# An antibody Fv against a Bacillaceae DUF2507 domain-containing protein

The antibody covers a surface of the DUF2507 domain-containing protein where helices, strands and loops meet. Leucine and isoleucine side chains form a hydrophobic patch there, with several acidic residues nearby. The structures are modeled, so every binding effect below is a prediction and not a measurement.

Target sequence: MVSTKLLKIDDLKQLHASGAGYDMIRYIGLPDILGKERDTMLYFMGKSLARKFEIETLEDIYSIFSILGWGRLELVKEKKKQLTFHLLDDSIVLRLKGPLDVDFRLEAGFLAEAVQRITERECECQEEIHKRIHQVKFDCFYIE

Starting Fv: VH: QITLKESGPTLVKPTQTLTLTCTFSGFEWIFKADRLSWIRQPPGKALEWLASIKHNDKKFYNPSLKSRLTVTKDTSKNQVVLTMTNMDPVDTATYYCARRYSRSYYYWGQGTLVTVSS VL: DIQMTQSPSSLSTSVGDRVTITCRASQDISNRLAWYQQKPGKAPKLLIYDATSLQSGVASRFSGSGSGTDFTFTISSLQPEDVATYFCQQSYSDSTTFGQGTKLEIK

In silico complex, binder last:
């Protein structure tokens, strides 16, 4: 990492960008550059992005998802071996109905690292797109 | 589904010690910033925070009541226990157990009314 | 100890009206403020956290604004089910404190 300075969530609240501009880079530009390994690389990029933030609480994760335009995240299930989150809101509905081939690999990688930070337990995250209800499910599984 | 349930005596005499138990279910207490807290509300009055405890056993007490309060936990039983000494009629209130993720109380028990009277 | 002062202490208004409740902190608490709804005989319910963020499952007619010392809670169009007492809470310090409450009624 070239920079060691952590990003503050509050500093990002002043930044505004078009949702379409983000979507074009995120779902077309970046996957085109990454090629065949995009799913794996996006996941690790998500983890790398999470390390740029000071993340201590669930509220921090929710705020980051909202500020970055990734959608409204909510924890829906807490089990011994896993956490389950849902991702929803108007932006998710529009993306899933829209013409772009969307993925949530970046968000899954981010969430895995963020959950590891707030629980101090190693975990990995799987995403599942539920197109019929316009929702994304994330399952974060603890390694031990 | 996450639940918190307060239990203990509903009537206590002045000078006695109150012991209340919060039994929780529906979550694994694993978030390092997560707190289980005791909060009381005298009839018709504001909420007053009493004590909190984290999974790592770090404890927090309302400074004005600290000498009278002890909070403990037994994670094998999914319980948090409040002990409040030297009860007085002014301590009559509904006592709540609540879960705080870091800053806000997302889940509350139904509360238990404790009356302090001769 | 951070004191939270709410205004007004009670309010009676009509269905469909806009409702505004304010909360003032005795010191700068950044955005570390929550709003709760409490119906008679029930525990409080979280509506808004971090001053402006709507809790999951809460109707969009509820909103919050402010930072620092002055905070506002708004119901854009009052509904019959909104009859309750509303409280603010600061989470800036470990010694969290609550406002005294605002009783909302429909006339």

HC and LC mark the antibody's heavy and light chains, each numbered sequentially and not by an antibody scheme. At the start, CDR-H1 covers the patch around target L75, L83 and I118, while CDR-H3 meets target T57 through D60 and E78. LC Y49 and LC S56 touch target E59 and E74, respectively. Each variant is built on and compared with the baseline, the best design so far.

## 1. HC I30V + HC H55R

HC I30 in CDR-H1 rests against target T119 and Y142, while HC H55 in CDR-H2 has no stable contact. The binder with both mutations is a stronger predicted hit than the baseline and replaces it.

HC V30 keeps target T119 and trades Y142 for R121. HC R55 hydrogen-bonds to the target T119 backbone and forms a salt bridge with E120. The long cation plausibly helps by reaching this acid, though the two effects are not separated here.

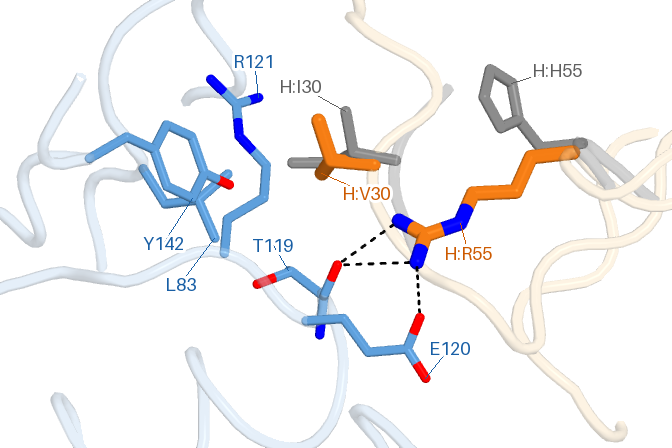
HC I30V + HC H55R, with old side chains gray, new ones orange, and target residues including T119, E120, R121 and Y142 blue. Each close-up shows one of several predicted models, with close polar atoms joined by dashes; the text counts only contacts that most of the models share.

## 2. HC A33N

HC A33 in CDR-H1 only grazes target E56 and T57. Relative to the baseline, predicted binding is about unchanged, and alanine stays.

The asparagine hydrogen-bonds to the target E56 backbone. That bond may only repay the cost of removing water from the polar groups.

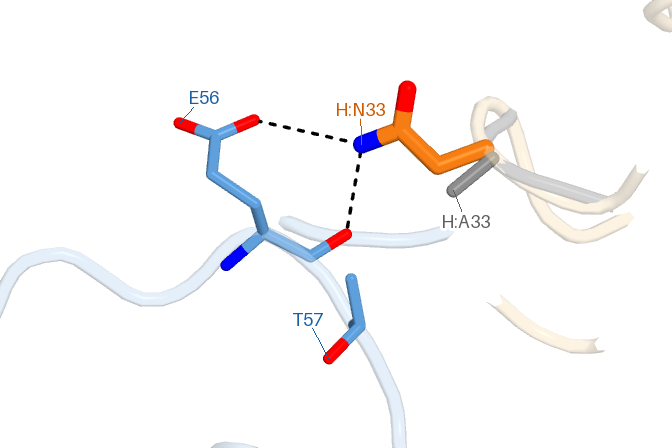
HC A33N beside target E56 and T57.

## 3. HC F31V + HC Y101L

HC F31 in CDR-H1 nestles among target L58, L75, L83, I118 and T119. HC Y101 in CDR-H3 touches target L58 and hydrogen-bonds to E78. Computed affinity falls far below the baseline, and the pair is dropped.

The variant cannot be placed reliably on the target. Shrinking both aromatics probably strips away much of the hydrophobic contact, but neither mutation can be blamed alone.

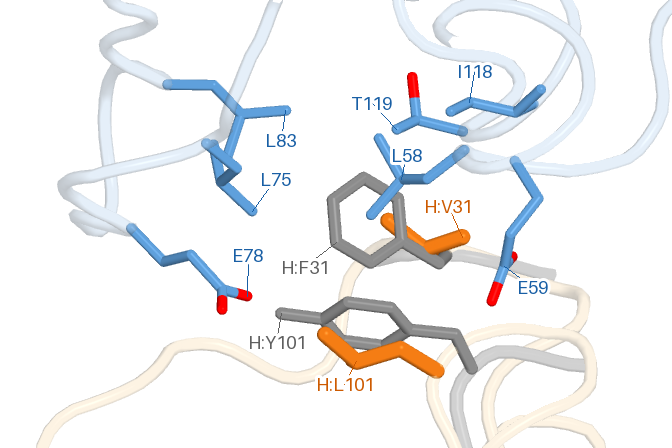
HC F31V + HC Y101L with target L58, L75, E78, L83 and I118.

## 4. HC R55H + HC Y101F

HC R55 engages target T119 and E120, and HC Y101 contacts target L58 and E78. After these mutations, the binder is expected to lose affinity, so the baseline stands.

Histidine makes no lasting contact, and phenylalanine keeps target L58 but lacks the hydroxyl to bond with E78. Either polar loss could account for the decline.

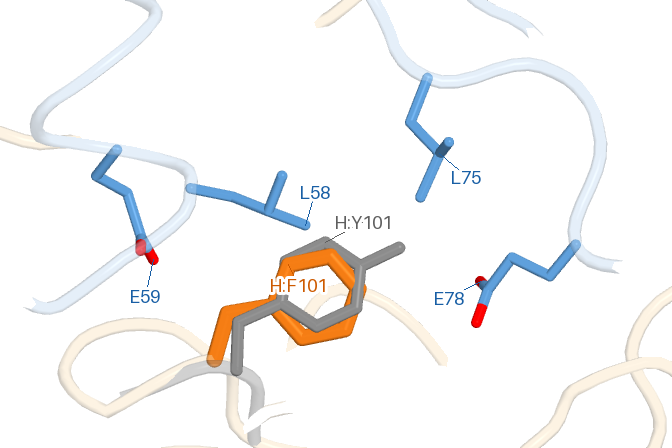
HC Y101F among target L58, E59, L75 and E78.

## 5. HC S104K

HC S104 in CDR-H3 lightly brushes target E59. Lysine here is predicted to strongly disfavor binding and is not kept.

It engages target E59 no more than serine does, and neighboring HC R103 loses its salt bridge to target D60. The longer side chain may disturb the loop or repel the arginine, despite the acidic surface nearby.

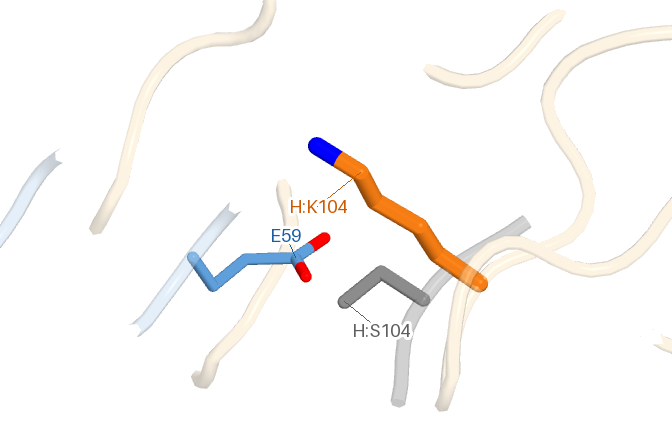
HC S104K near target E59.

## 6. HC S102G

HC S102 in CDR-H3 lies against target T57. The binder with glycine is a far stronger predicted hit and becomes the baseline.

The backbones of HC G102 and HC S104 now hydrogen-bond to target E59, and HC R103 gains a bond to target T57. Glycine allows backbone angles that other residues resist, which likely lets the loop settle around the glutamate.

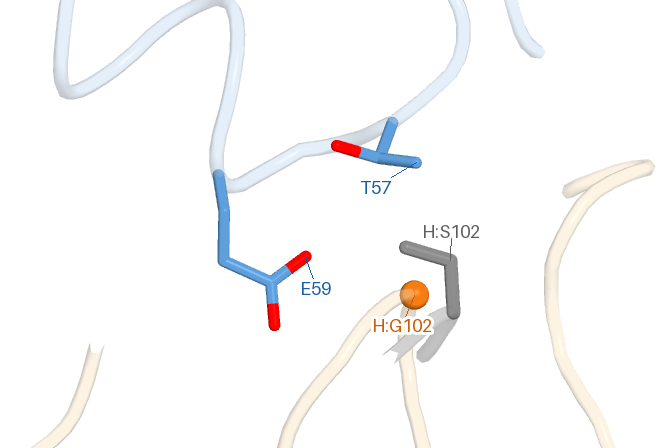
HC S102G with target T57 and E59.

## 7. HC E28D + LC D50L

HC E28 in CDR-H1 leans on target K80, while LC D50 in CDR-L2 skims target E59 and S63. Relative to the baseline, modeled binding deteriorates, and neither mutation is kept.

LC L50 contacts target E59, and HC S104 gains a hydrogen bond to it. However, HC G102 and HC R103 lose their bonds to target E59 and T57, respectively. The shorter HC D28 hardly reaches target K80, and HC F27 leaves target E78. Disruption of either heavy-chain loop could outweigh the gains.

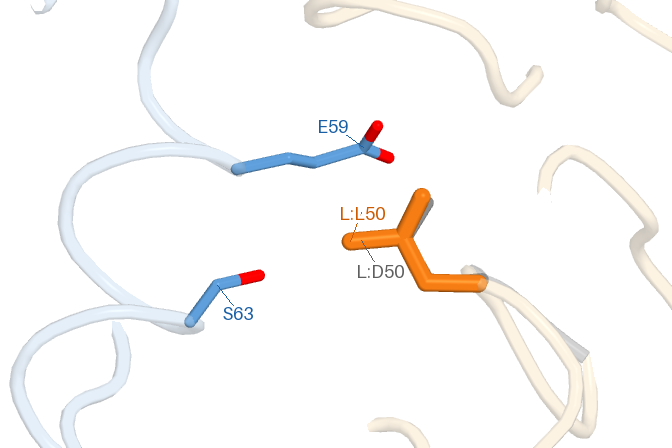
LC D50L near target E59 and S63.

## 8. HC W29M + HC A33N

In CDR-H1, HC W29 has no consistent target contact, and HC A33 now sits against target T57. Computed affinity roughly matches the baseline, which stays.

HC M29 also stays off the target, while HC N33 bonds to the backbone and side chain of target E56, which HC K32 now touches. HC V30 loses target T119 and HC F31 loses target L58, so gains and losses may cancel.

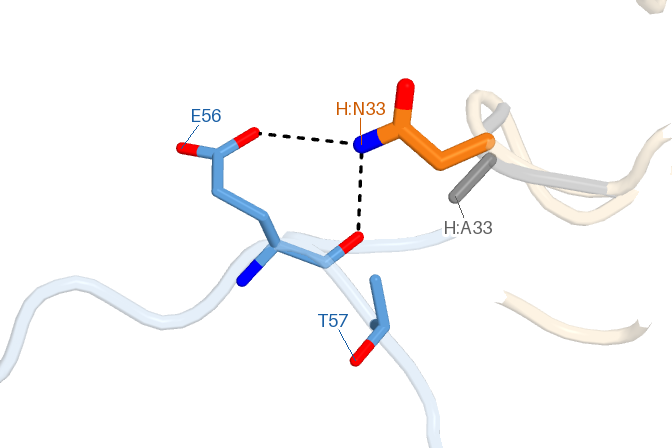
HC A33N next to target E56 and T57.

## 9. HC E28P

HC E28 contacts target K80. With proline, the binder is expected to show parity in affinity with the baseline, so glutamate remains.

Proline lies along target E78, K79 and K80. The loop appears to tolerate the rigid ring, but touching more residues brings no evident benefit.

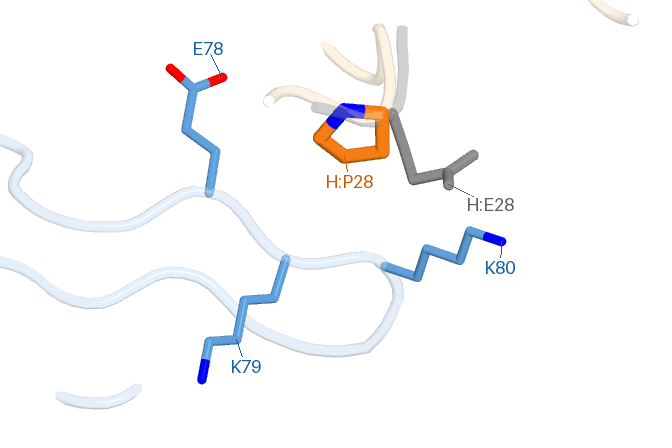
HC E28P alongside target E78, K79 and K80.

## 10. HC A33N

HC A33, resting on target T57, is now mutated alone in the baseline carrying HC G102. Asparagine has a neutral predicted influence on binding and is not adopted.

Both hydrogen bonds to target E56 form without losses elsewhere. As in variant 2, they may do little more than replace bonds to water.

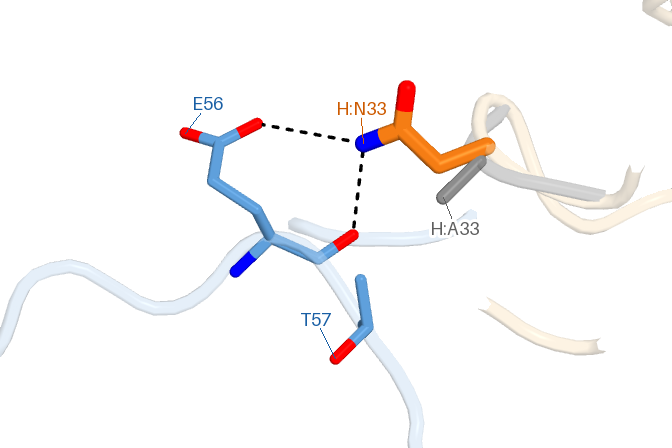
HC A33N with target E56 and T57.

## 11. HC F31S

HC F31 spans target L58, L75, L83, I118 and T119. The binder with serine is a far weaker predicted hit than the baseline and is discarded.

Serine scarcely reaches target I118 and T119, and HC G102 loses its bond to target E59. This single mutation suggests that the ring anchors the hydrophobic patch and helps seat CDR-H3, consistent with variant 3.

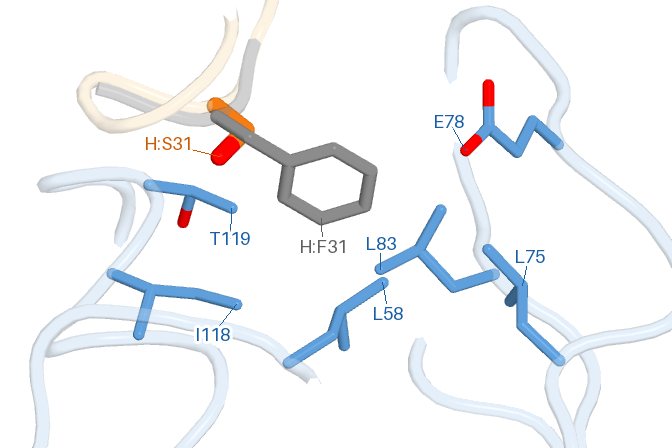
HC F31S amid target L58, L75, L83, I118 and T119.

## 12. HC W29M + HC A33N + HC D34E

Of these CDR-H1 residues, only HC A33 steadily touches the target, at T57. Relative to the baseline, predicted binding improves, and all three mutations carry forward.

HC N33 again bonds twice to target E56, while HC M29 and HC E34 make no stable contact. HC E28, V30 and F31 lose their contacts with target K80, T119 and L58, respectively. Only HC D34E distinguishes this from variant 8, so it appears to tip the balance in this combination, but the contacts do not explain how.

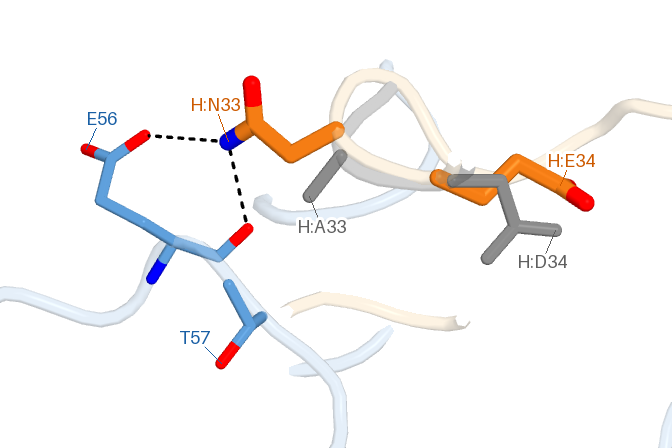
HC A33N + HC D34E with target E56 and T57.

## 13. HC K32W

HC K32 in CDR-H1 lies against target E56, I118 and E120, forms a salt bridge with E56, and hydrogen-bonds to the R117 and I118 backbones. With tryptophan, the binder is expected to lose affinity, so lysine stays.

Tryptophan retains the backbone bond to target I118 and contact with E120. The salt bridge and target R117 bond disappear, as does the HC N33 bond to the target E56 side chain. Neutral bulk seems a poor substitute for a flexible cation between two acids.

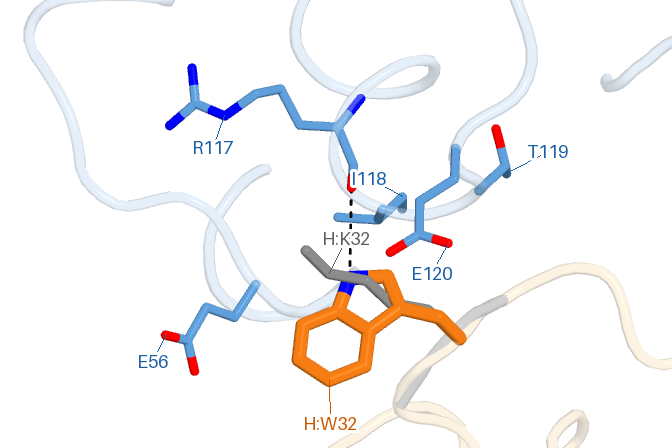
HC K32W among target E56, R117, I118 and E120.

## 14. HC G26K

HC G26 in CDR-H1 has only marginal contact with target E78. Lysine is predicted to be neutral for binding, and the baseline holds.

The contact stays marginal and no salt bridge forms, probably because the side chain remains in solvent.

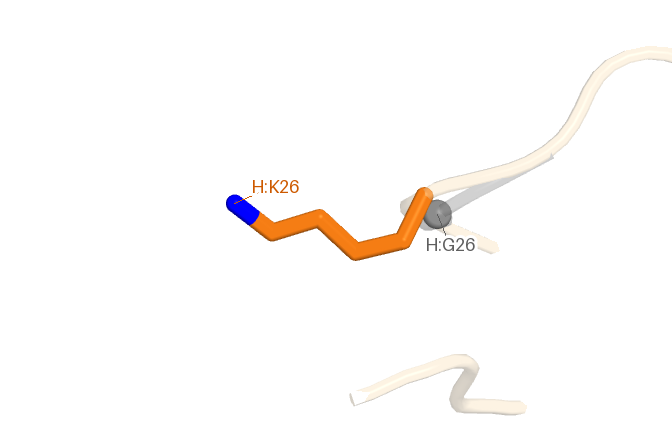
HC G26K, with no target residue close enough to be drawn.

## 15. HC R55F

HC R55 bonds to the target T119 backbone and pairs with E120. Phenylalanine here disfavors modeled binding and is not kept.

The ring has no charge or hydrogen-bond donor and finds no lasting contact. This supports a contribution from arginine's polar contacts in variants 1 and 4 as well.

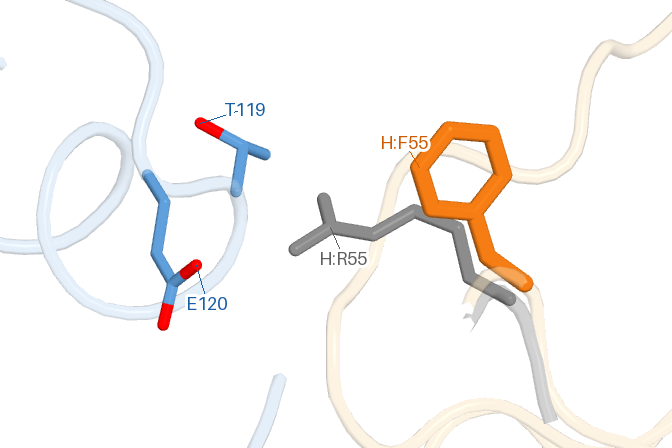
HC R55F near target T119 and E120.

## The resulting design

The best design is variant 12, carrying HC W29M + HC I30V + HC A33N + HC D34E + HC H55R + HC S102G. Its predicted binding is far better than that of the starting Fv, and its interface is modeled with confidence.

Final Fv: VH: QITLKESGPTLVKPTQTLTLTCTFSGFEMVFKNERLSWIRQPPGKALEWLASIKRNDKKFYNPSLKSRLTVTKDTSKNQVVLTMTNMDPVDTATYYCARRYGRSYYYWGQGTLVTVSS VL: DIQMTQSPSSLSTSVGDRVTITCRASQDISNRLAWYQQKPGKAPKLLIYDATSLQSGVASRFSGSGSGTDFTFTISSLQPEDVATYFCQQSYSDSTTFGQGTKLEIK

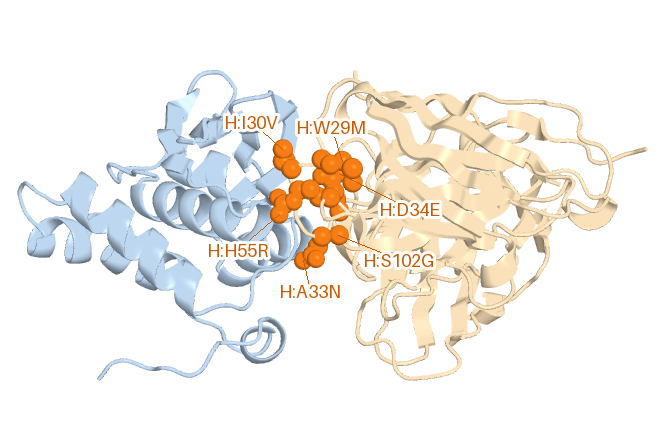
The whole final complex, with the target pale blue, the binder pale orange and side chains that differ from the start as orange spheres.

## What this target wants

The predictions favor a large hydrophobic anchor surrounded by well-placed polar groups. HC F31 supplies the anchor against target L75, L83 and I118. HC Y101 adds an aromatic contact and joins HC R99 in engaging target E78, although it is never mutated alone.

Around target E59, the models favor glycine at HC 102, the one large gain, with the backbone of HC 102 through 104 supplying hydrogen bonds. Long cations are favored where they reach an acid: HC K32 at target E56, HC R55 at target E120 and, on indirect evidence, HC R103 at target D60. HC M29, N33 and E34 are best kept together, since their predicted benefit appears only in that combination. HC 26 tolerates lysine and HC 28 proline, without gain.

The predictions argue against shrinking HC F31, replacing HC K32 or HC R55 with aromatics, placing lysine at HC 104, or combining HC E28D + LC D50L. They give little reason to add a charge or hydrogen bond for its own sake, especially if it disturbs the fit of CDR-H3 around target E59 and D60.